User: The target is a rhodanese domain-containing protein from Jeotgalibaca.

Target sequence: MKTFSDIEDHWVEPTISELVKRQIIHFEPSLLFYPEQKITTEQFVSWLVNSCHVRIANQWTYALEKGLAEDYDFVNREKPIERRQAARMVHDTLRIERKEKNEDDWAAAKKLTDLYSCRTCVQHISQVYVKGIIDPVKPTHFDVTGPLTHAEAAVILLRMIDTTKRNPRMKRENTIVNALTPDQATALFEEHKKAQLLDVRSQEEYQESHLPNSVSAPLETMSQLNLEKETPLVLYCQKGFKSQLAAELLIEAGYLHVYTIPGIGTFDYKRL

Starting binder sequence: MSSIARKILDRGYSPDEAEEYAAFVEAEDRSEDEMSDDEVRYYANYILNNIFEMPVDANKMSIDRARSLLRKARRILR

Modelled complex:
Amino acid sequence: MKTFSDIEDHWVEPTISELVKRQIIHFEPSLLFYPEQKITTEQFVSWLVNSCHVRIANQWTYALEKGLAEDYDFVNREKPIERRQAARMVHDTLRIERKEKNEDDWAAAKKLTDLYSCRTCVQHISQVYVKGIIDPVKPTHFDVTGPLTHAEAAVILLRMIDTTKRNPRMKRENTIVNALTPDQATALFEEHKKAQLLDVRSQEEYQESHLPNSVSAPLETMSQLNLEKETPLVLYCQKGFKSQLAAELLIEAGYLHVYTIPGIGTFDYKRL
Amino acid sequence: MSSIARKILDRGYSPDEAEEYAAFVEAEDRSEDEMSDDEVRYYANYILNNIFEMPVDANKMSIDRARSLLRKARRILR
Repeated sequence: MKTFSDIEDHWVEPTISELVKRQIIHFEPSLLFYPEQKITTEQFVSWLVNSCHVRIANQWTYALEKGLAEDYDFVNREKPIERRQAARMVHDTLRIERKEKNEDDWAAAKKLTDLYSCRTCVQHISQVYVKGIIDPVKPTHFDVTGPLTHAEAAVILLRMIDTTKRNPRMKRENTIVNALTPDQATALFEEHKKAQLLDVRSQEEYQESHLPNSVSAPLETMSQLNLEKETPLVLYCQKGFKSQLAAELLIEAGYLHVYTIPGIGTFDYKRL
Repeated sequence: MSSIARKILDRGYSPDEAEEYAAFVEAEDRSEDEMSDDEVRYYANYILNNIFEMPVDANKMSIDRARSLLRKARRILR
């Protein structure tokens, strides 16, 4: 038995397994996780401090002295945490313990209609939103004073420590599929050495002939792509339609910089 | 020739194919949410297999997946 019995068929199970492996969440075979129960501030702070990998007898002393939590949080520690409290604690942990810089471009957060309902929360909410650590409950509604479940809190903590799990919203220029000319793609590869050229045709078509330096990534297996979300991705196929569909699927999956180039059947790449 | 037909023609289809495929796409103006499950699967099969050259069977995928793919495909063509 490697997981809590009450989450064996729950969507959160992979997240919980990872957090147990990292010793952030304690597991014993007799314990239940209660994925839909509202998490208390006490439990959230315990997981938060565990994520800092410090050996300390009193976790609240650590959280308060480091500035990861405030006196109000301790006094009210048995109450359900509010989303604004979680945002503040996560943002402060990023700055103080993980030394992660704020994003300068947080304009995407302004679409949240309740962002300014808590003026002291604006920076915290904006940062965790644009970094893709805490999702809104609806596309334009953060639910600033709302609760979190155990499952939601676990996802937030995993995203805080593992950037590959985030759904960032900082780069607005790639919210629409951008077609590039071959010259523009060349410039992109010169500027970004980590950029990938993906052939979304079948593996058989790729093996017969493909563009230099391209990687086979058939559309049918696109969900298995596991790259950093900031990696620039340039897609092509035979005629251009399949690559546009693949690009939309990758944008939906959270990739920030997704582009297409003309199909290899419609453009003479040998002249370049 | 319509803008959809032009788009299909420019991707290397014959003029007859471009006109046929564009007429199919243009014959339906309803949103994917207004279509029955059978209609979604029918339109998805035609468009994905013929225009996008994806050899899929929309009858063997979830309706949510078929509707999502159809919505994306129609947006790309329009």

Every structure and binding effect discussed here is inferred by computation rather than observed in an experiment.

What happens when the binder takes the changes Lys7Arg, Ile8Thr and Phe52Ile?

Reply: Predicted affinity decreases sharply, and the model cannot place the binder reliably. All three original residues lie against the target's Phe241, and Phe52 also meets its Leu245. A polar threonine and the loss of an aromatic ring may weaken that hydrophobic cover. The starting design remains the parent sequence.

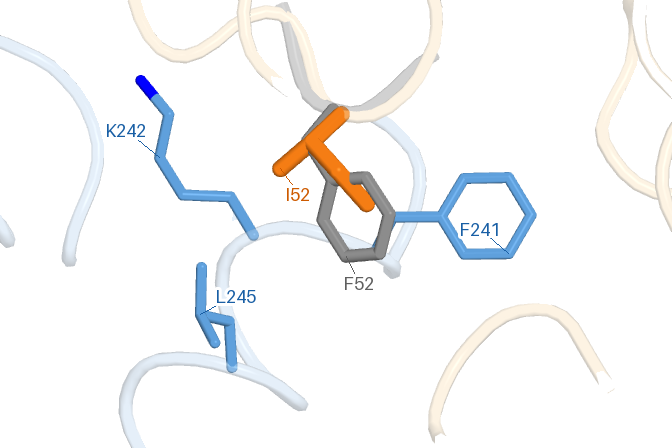
Phe52Ile overlaid on the parent's pose near target Phe241, Lys242 and Leu245, with the old side chain gray, the new one orange and target residues blue. Each close-up shows one of several predicted models, with close polar atoms joined by dashes; the text follows the consensus of the predictions, so the two can differ.

User: What about Ile8Val with Ile51Arg?

Reply: This candidate comes out far behind in the prediction. Both isoleucines, in the binder's first and third helices, touch target Phe241, whereas neither replacement keeps a stable contact. The binder shifts, and its Arg11 and Tyr13 slip off target Lys239. Valine may be too short, and charged arginine ill suited to this nonpolar spot.

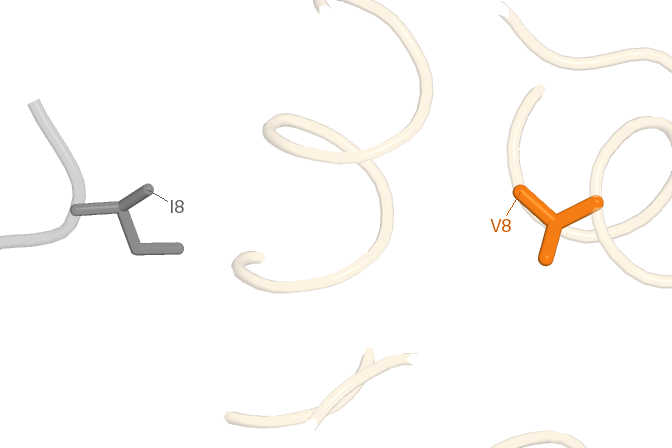
Ile8Val, with the old binder overlaid on the new pose and no target residue near enough to draw.

User: And Arg11Ser with Leu77Gln?

Reply: By the model, it is much less likely to bind, and no dependable complex emerges. In the parent, Arg11 rests on the target's Lys239 and Phe241 and hydrogen-bonds to its Gln244, while Leu77, in the binder's fourth helix, also covers Phe241. Putting polar groups around that ring probably costs hydrophobic contact.

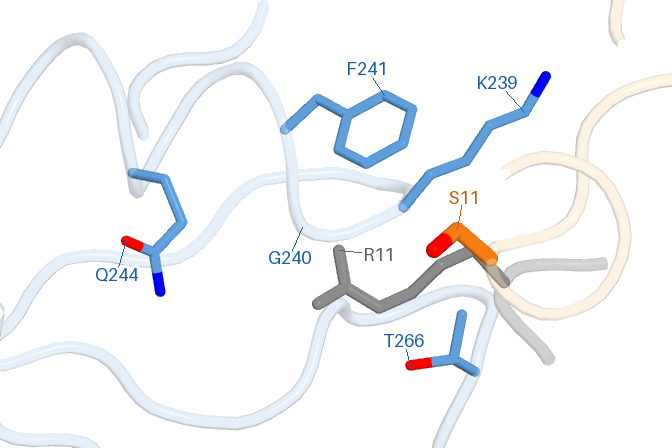
Arg11Ser near target Lys239, Phe241 and Gln244.

User: How does Pro55Asp with Leu77Asp fare?

Reply: Predicted affinity falls steeply, and the binder's position is uncertain. Its loop residue Pro55 only grazes target Glu220, where aspartate could be repelled. Asp77 would trade leucine's contact with target Phe241 for a charge that is costly to bury.

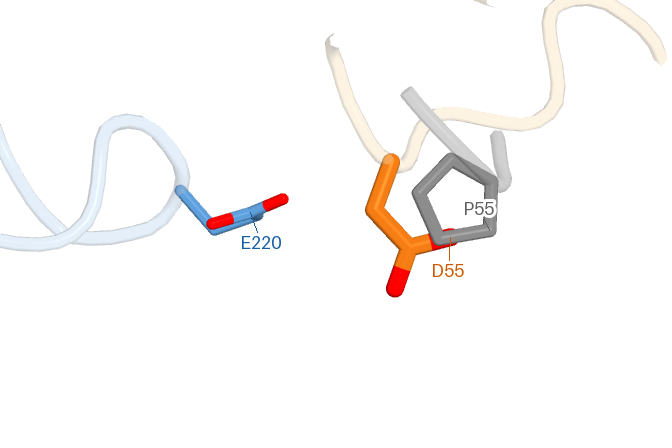
Pro55Asp overlaid on the parent's pose beside target Glu220.

User: What do Arg11Ala, Asp29Pro and Arg65Tyr do together?

Reply: Predicted affinity increases. Ala11, in the binder's first helix, keeps the contact with target Phe241 but gives up arginine's contact with target Lys239 and hydrogen bond to target Gln244. Position 29 has no lasting target contact before or after, and position 65 merely brushes target Leu249 either way. Removing a positive charge near that lysine might help, but no single change can be credited. All three carry forward into the new parent sequence.

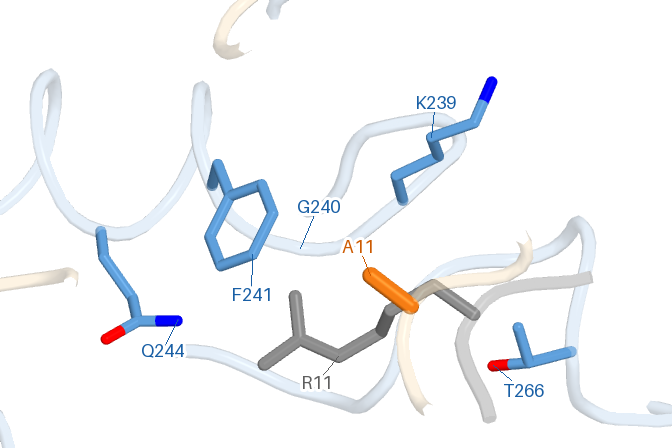
Arg11Ala near target Lys239, Phe241 and Gln244.

User: What follows from Phe52Tyr and Glu53Leu?

Reply: The pair comes out far behind in the prediction. Tyr52 still meets the target's Phe241 and Leu245, but brings a hydroxyl to a nonpolar patch. Leu53, in a binder loop, touches target Gln238 and Lys239, yet loses glutamate's salt bridge to Lys239 and the backbone hydrogen bond to target Lys242. Losing those polar links is a plausible cost.

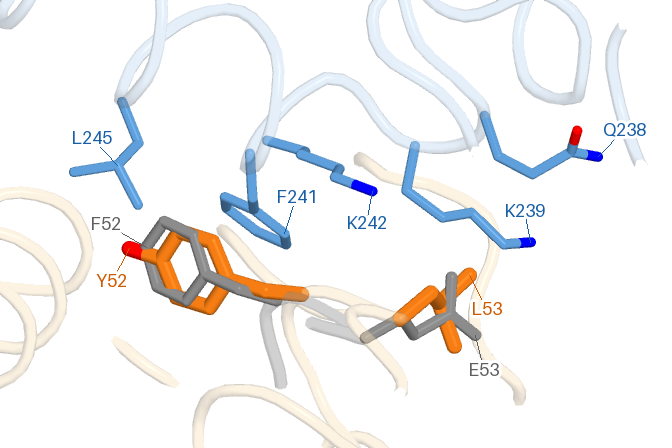
Glu53Leu and Phe52Tyr among target Gln238, Lys239, Phe241, Lys242 and Leu245.

User: Suppose the changes are Tyr13His, Phe52Met and Leu69Pro?

Reply: Binding becomes far less likely in the model, which finds no trustworthy arrangement. In the parent, Tyr13 leans on target Lys239, Phe52 on target Phe241 and Leu245, and Leu69 on target Leu245 and Leu249. Proline may distort the binder's fourth helix, and the other changes remove large aromatic surfaces.

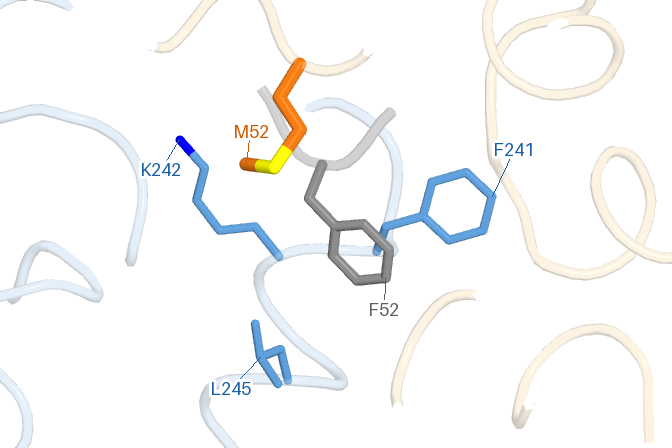
Phe52Met overlaid on the parent's pose near target Phe241, Lys242 and Leu245.

User: How about Lys72Arg and Ile76Leu?

Reply: Predicted affinity decreases. In the binder's fourth helix, Lys72 lies across the target's Leu245, Glu248 and Leu249 and forms a salt bridge with its Glu252. Arginine pairs with both glutamates but keeps close packing only with Leu245. Leu76 touches target Gln244 and Leu245 just as isoleucine does. The added salt bridge may not repay the lost packing, though leucine's shape could also matter.

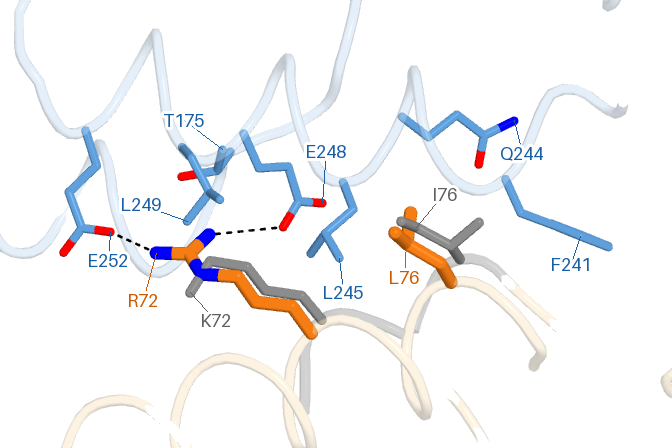
Lys72Arg and Ile76Leu near target Gln244, Leu245, Glu248, Leu249 and Glu252.

User: What is the effect of Ala11Ser with Leu77Phe?

Reply: The model rates this candidate much less likely to bind. Both positions still touch target Phe241, and Ser11 adds contact with target Lys239, including a hydrogen bond to its backbone. However, the binder moves, and its Lys7 leaves Phe241 as its Ile76 reaches it. The bulkier Phe77 may force that rearrangement.

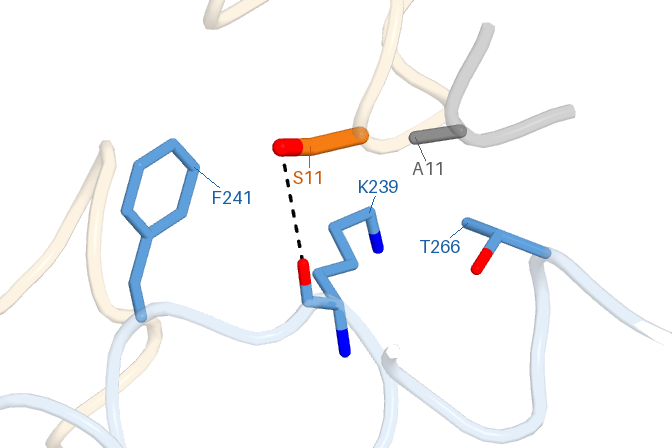
Ala11Ser near target Lys239, Phe241 and Thr266.

User: And Met54Ala, Tyr65Ala and Ile76Asn?

Reply: There is a large drop in predicted affinity, with no credible placement. The parent's Met54 reaches from a loop to target Leu219, Lys242 and Leu245, its Ile76 sits against target Gln244 and Leu245, and its Tyr65 only skims target Leu249. Small or polar replacements probably strip away too much nonpolar surface.

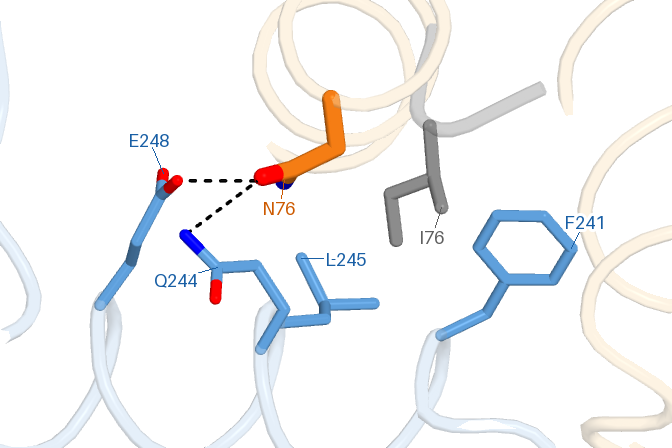
Ile76Asn near target Phe241, Gln244, Leu245 and Glu248.

User: Where do Gly12Gln, Ile76Thr and Leu77Ala leave the binder?

Reply: They leave it far behind in the prediction, without a well-defined complex. Gly12 lightly touches target Lys239 and Thr266 from a loop that may need glycine's flexibility. Threonine and alanine would also thin the cover that Ile76 gives target Leu245 and Leu77 gives target Phe241.

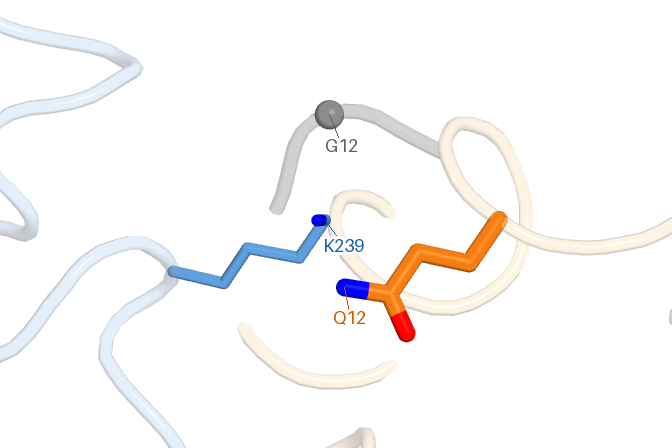
Gly12Gln overlaid on the parent's pose beside target Lys239.

User: What about Phe52Leu with Leu77Gln?

Reply: Predicted affinity decreases greatly, and the model cannot settle on a binding position. Both original residues flank target Phe241. Leucine is still hydrophobic but lacks phenylalanine's flat ring, and glutamine is polar, so either could loosen the fit.

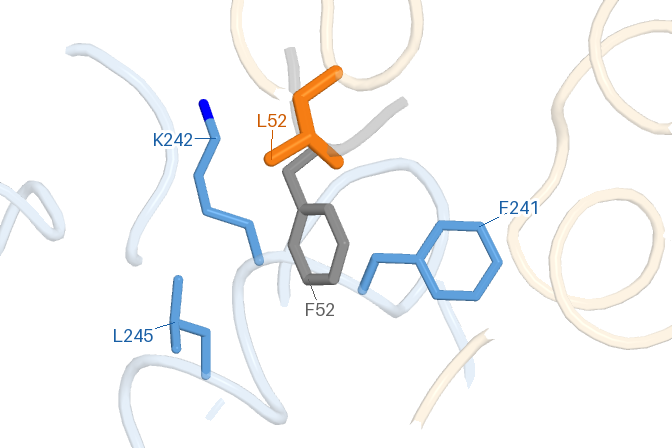
Phe52Leu overlaid on the parent's pose near target Phe241, Lys242 and Leu245.

User: What happens with Ala11Arg and Glu53Asp?

Reply: This candidate is less likely to bind, by the model. Arg11 regains its contact with target Lys239 and hydrogen bond to target Gln244. Asp53 keeps the salt bridge to Lys239 and the backbone hydrogen bond to target Lys242, but the shorter side chain no longer lies along Lys239. The result fits a preference for alanine at 11, glutamate at 53, or both.

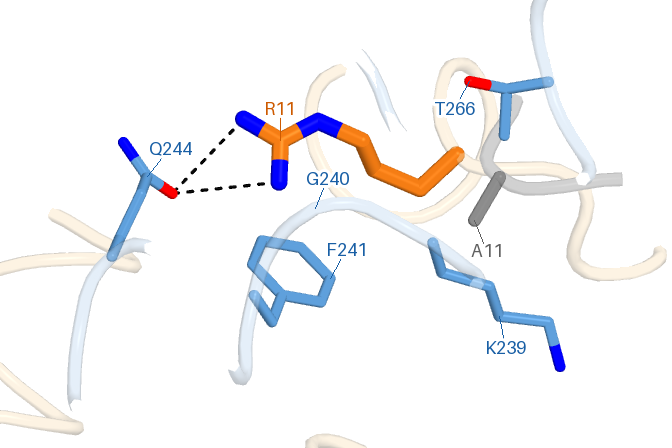
Ala11Arg near target Lys239, Phe241 and Gln244.

User: How do Pro55Lys and Ser62Asp turn out?

Reply: They come out ahead in the prediction. Both sit in binder loops and make no persistent target contact before or after, while the binder's Lys7 loses its contact with target Phe241. The contacts do not explain the gain. Both changes join the parent sequence.

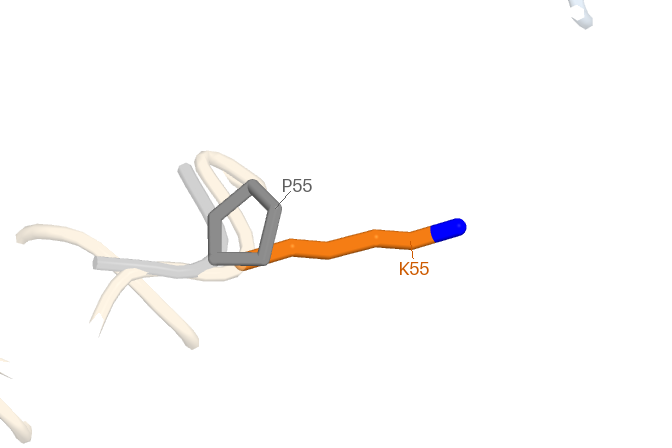
Pro55Lys, with no target residue near enough to draw.

User: What do Met54Ser, Lys72Tyr and Arg75Lys give?

Reply: They give a marked decrease in predicted affinity, and the binder shifts. Ser54 hardly reaches target Leu219, which methionine rests against. Tyr72 retains lysine's packing partners but swaps the salt bridge with target Glu252 for a hydrogen bond. Lys75 preserves arginine's salt bridge with target Glu248, so positions 54 and 72 seem the likelier sources of the loss.

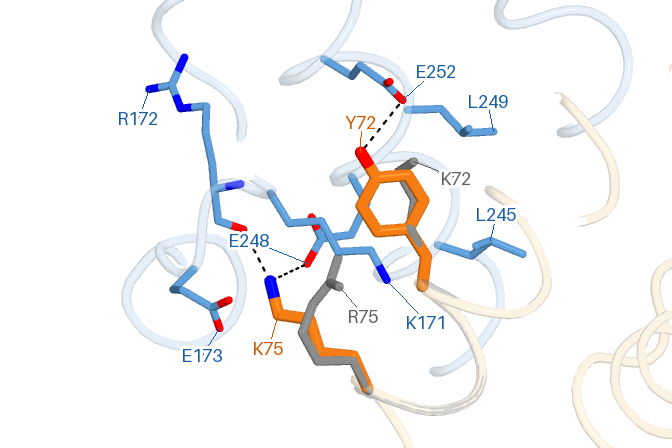
Lys72Tyr and Arg75Lys near target Leu245, Glu248, Leu249 and Glu252, with the old binder overlaid on the new pose.

User: And Phe52Trp with Lys72Leu?

Reply: The prediction puts it far behind the parent sequence. Trp52 keeps the contacts with target Phe241 and Leu245 and adds target Lys242. Leu72 still touches the target's Leu249 and Glu252, but loses the salt bridge and the contacts with its Leu245 and Glu248. The binder repositions, weakening its hold on target Lys239 and Gln244. The larger ring and the missing charge may both contribute.

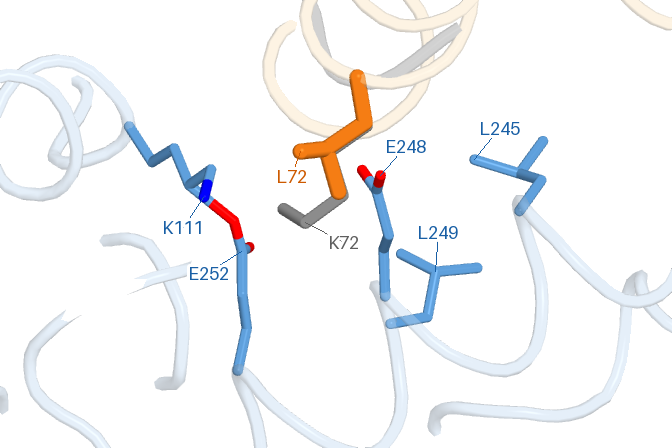
Lys72Leu near target Leu245, Glu248, Leu249 and Glu252, with the old binder overlaid on the new pose.

User: Which design is best overall?

Reply: The one carrying Arg11Ala, Asp29Pro, Pro55Lys, Ser62Asp and Arg65Tyr comes out far ahead of the start in the prediction, with a confidently modelled interface.

Final binder sequence: MSSIARKILDAGYSPDEAEEYAAFVEAEPRSEDEMSDDEVRYYANYILNNIFEMKVDANKMDIDYARSLLRKARRILR

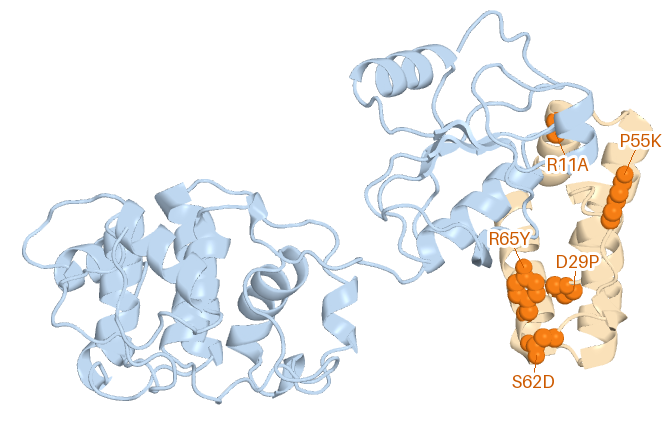
The whole final complex, with the target pale blue, the binder pale orange and side chains that differ from the start as orange spheres.

User: What does this target want from a binder?

Reply: The predictions favor a close hydrophobic fit along one target helix. The binder's Ile8, Ala11, Tyr13, Ile51, Phe52 and Leu77 surround target Phe241. Its Phe52, Leu69 and Ile76 cover target Leu245, with Leu69 extending to target Leu249, while its Met54 reaches target Leu219.

At the edges, they favor complementary charges: binder Glu53 with target Lys239, binder Arg75 with target Glu248, and binder Lys72 with target Glu252. Glu53 and Lys72 also lay their carbon chains against the target, so length appears to matter alongside charge.

Since changes always come in groups, single-position preferences remain inferences. Still, every candidate that replaces the binder's Phe52, Glu53, Met54, Lys72, Ile76 or Leu77 comes out behind in the prediction, even when the replacement is similar. The predictions favor keeping those residues and a small alanine at 11, and exploring positions outside the main contacts. They argue against polar or charged groups in the hydrophobic patch, shrinking or enlarging its side chains, proline within the binder's fourth helix, and giving up the salt bridges.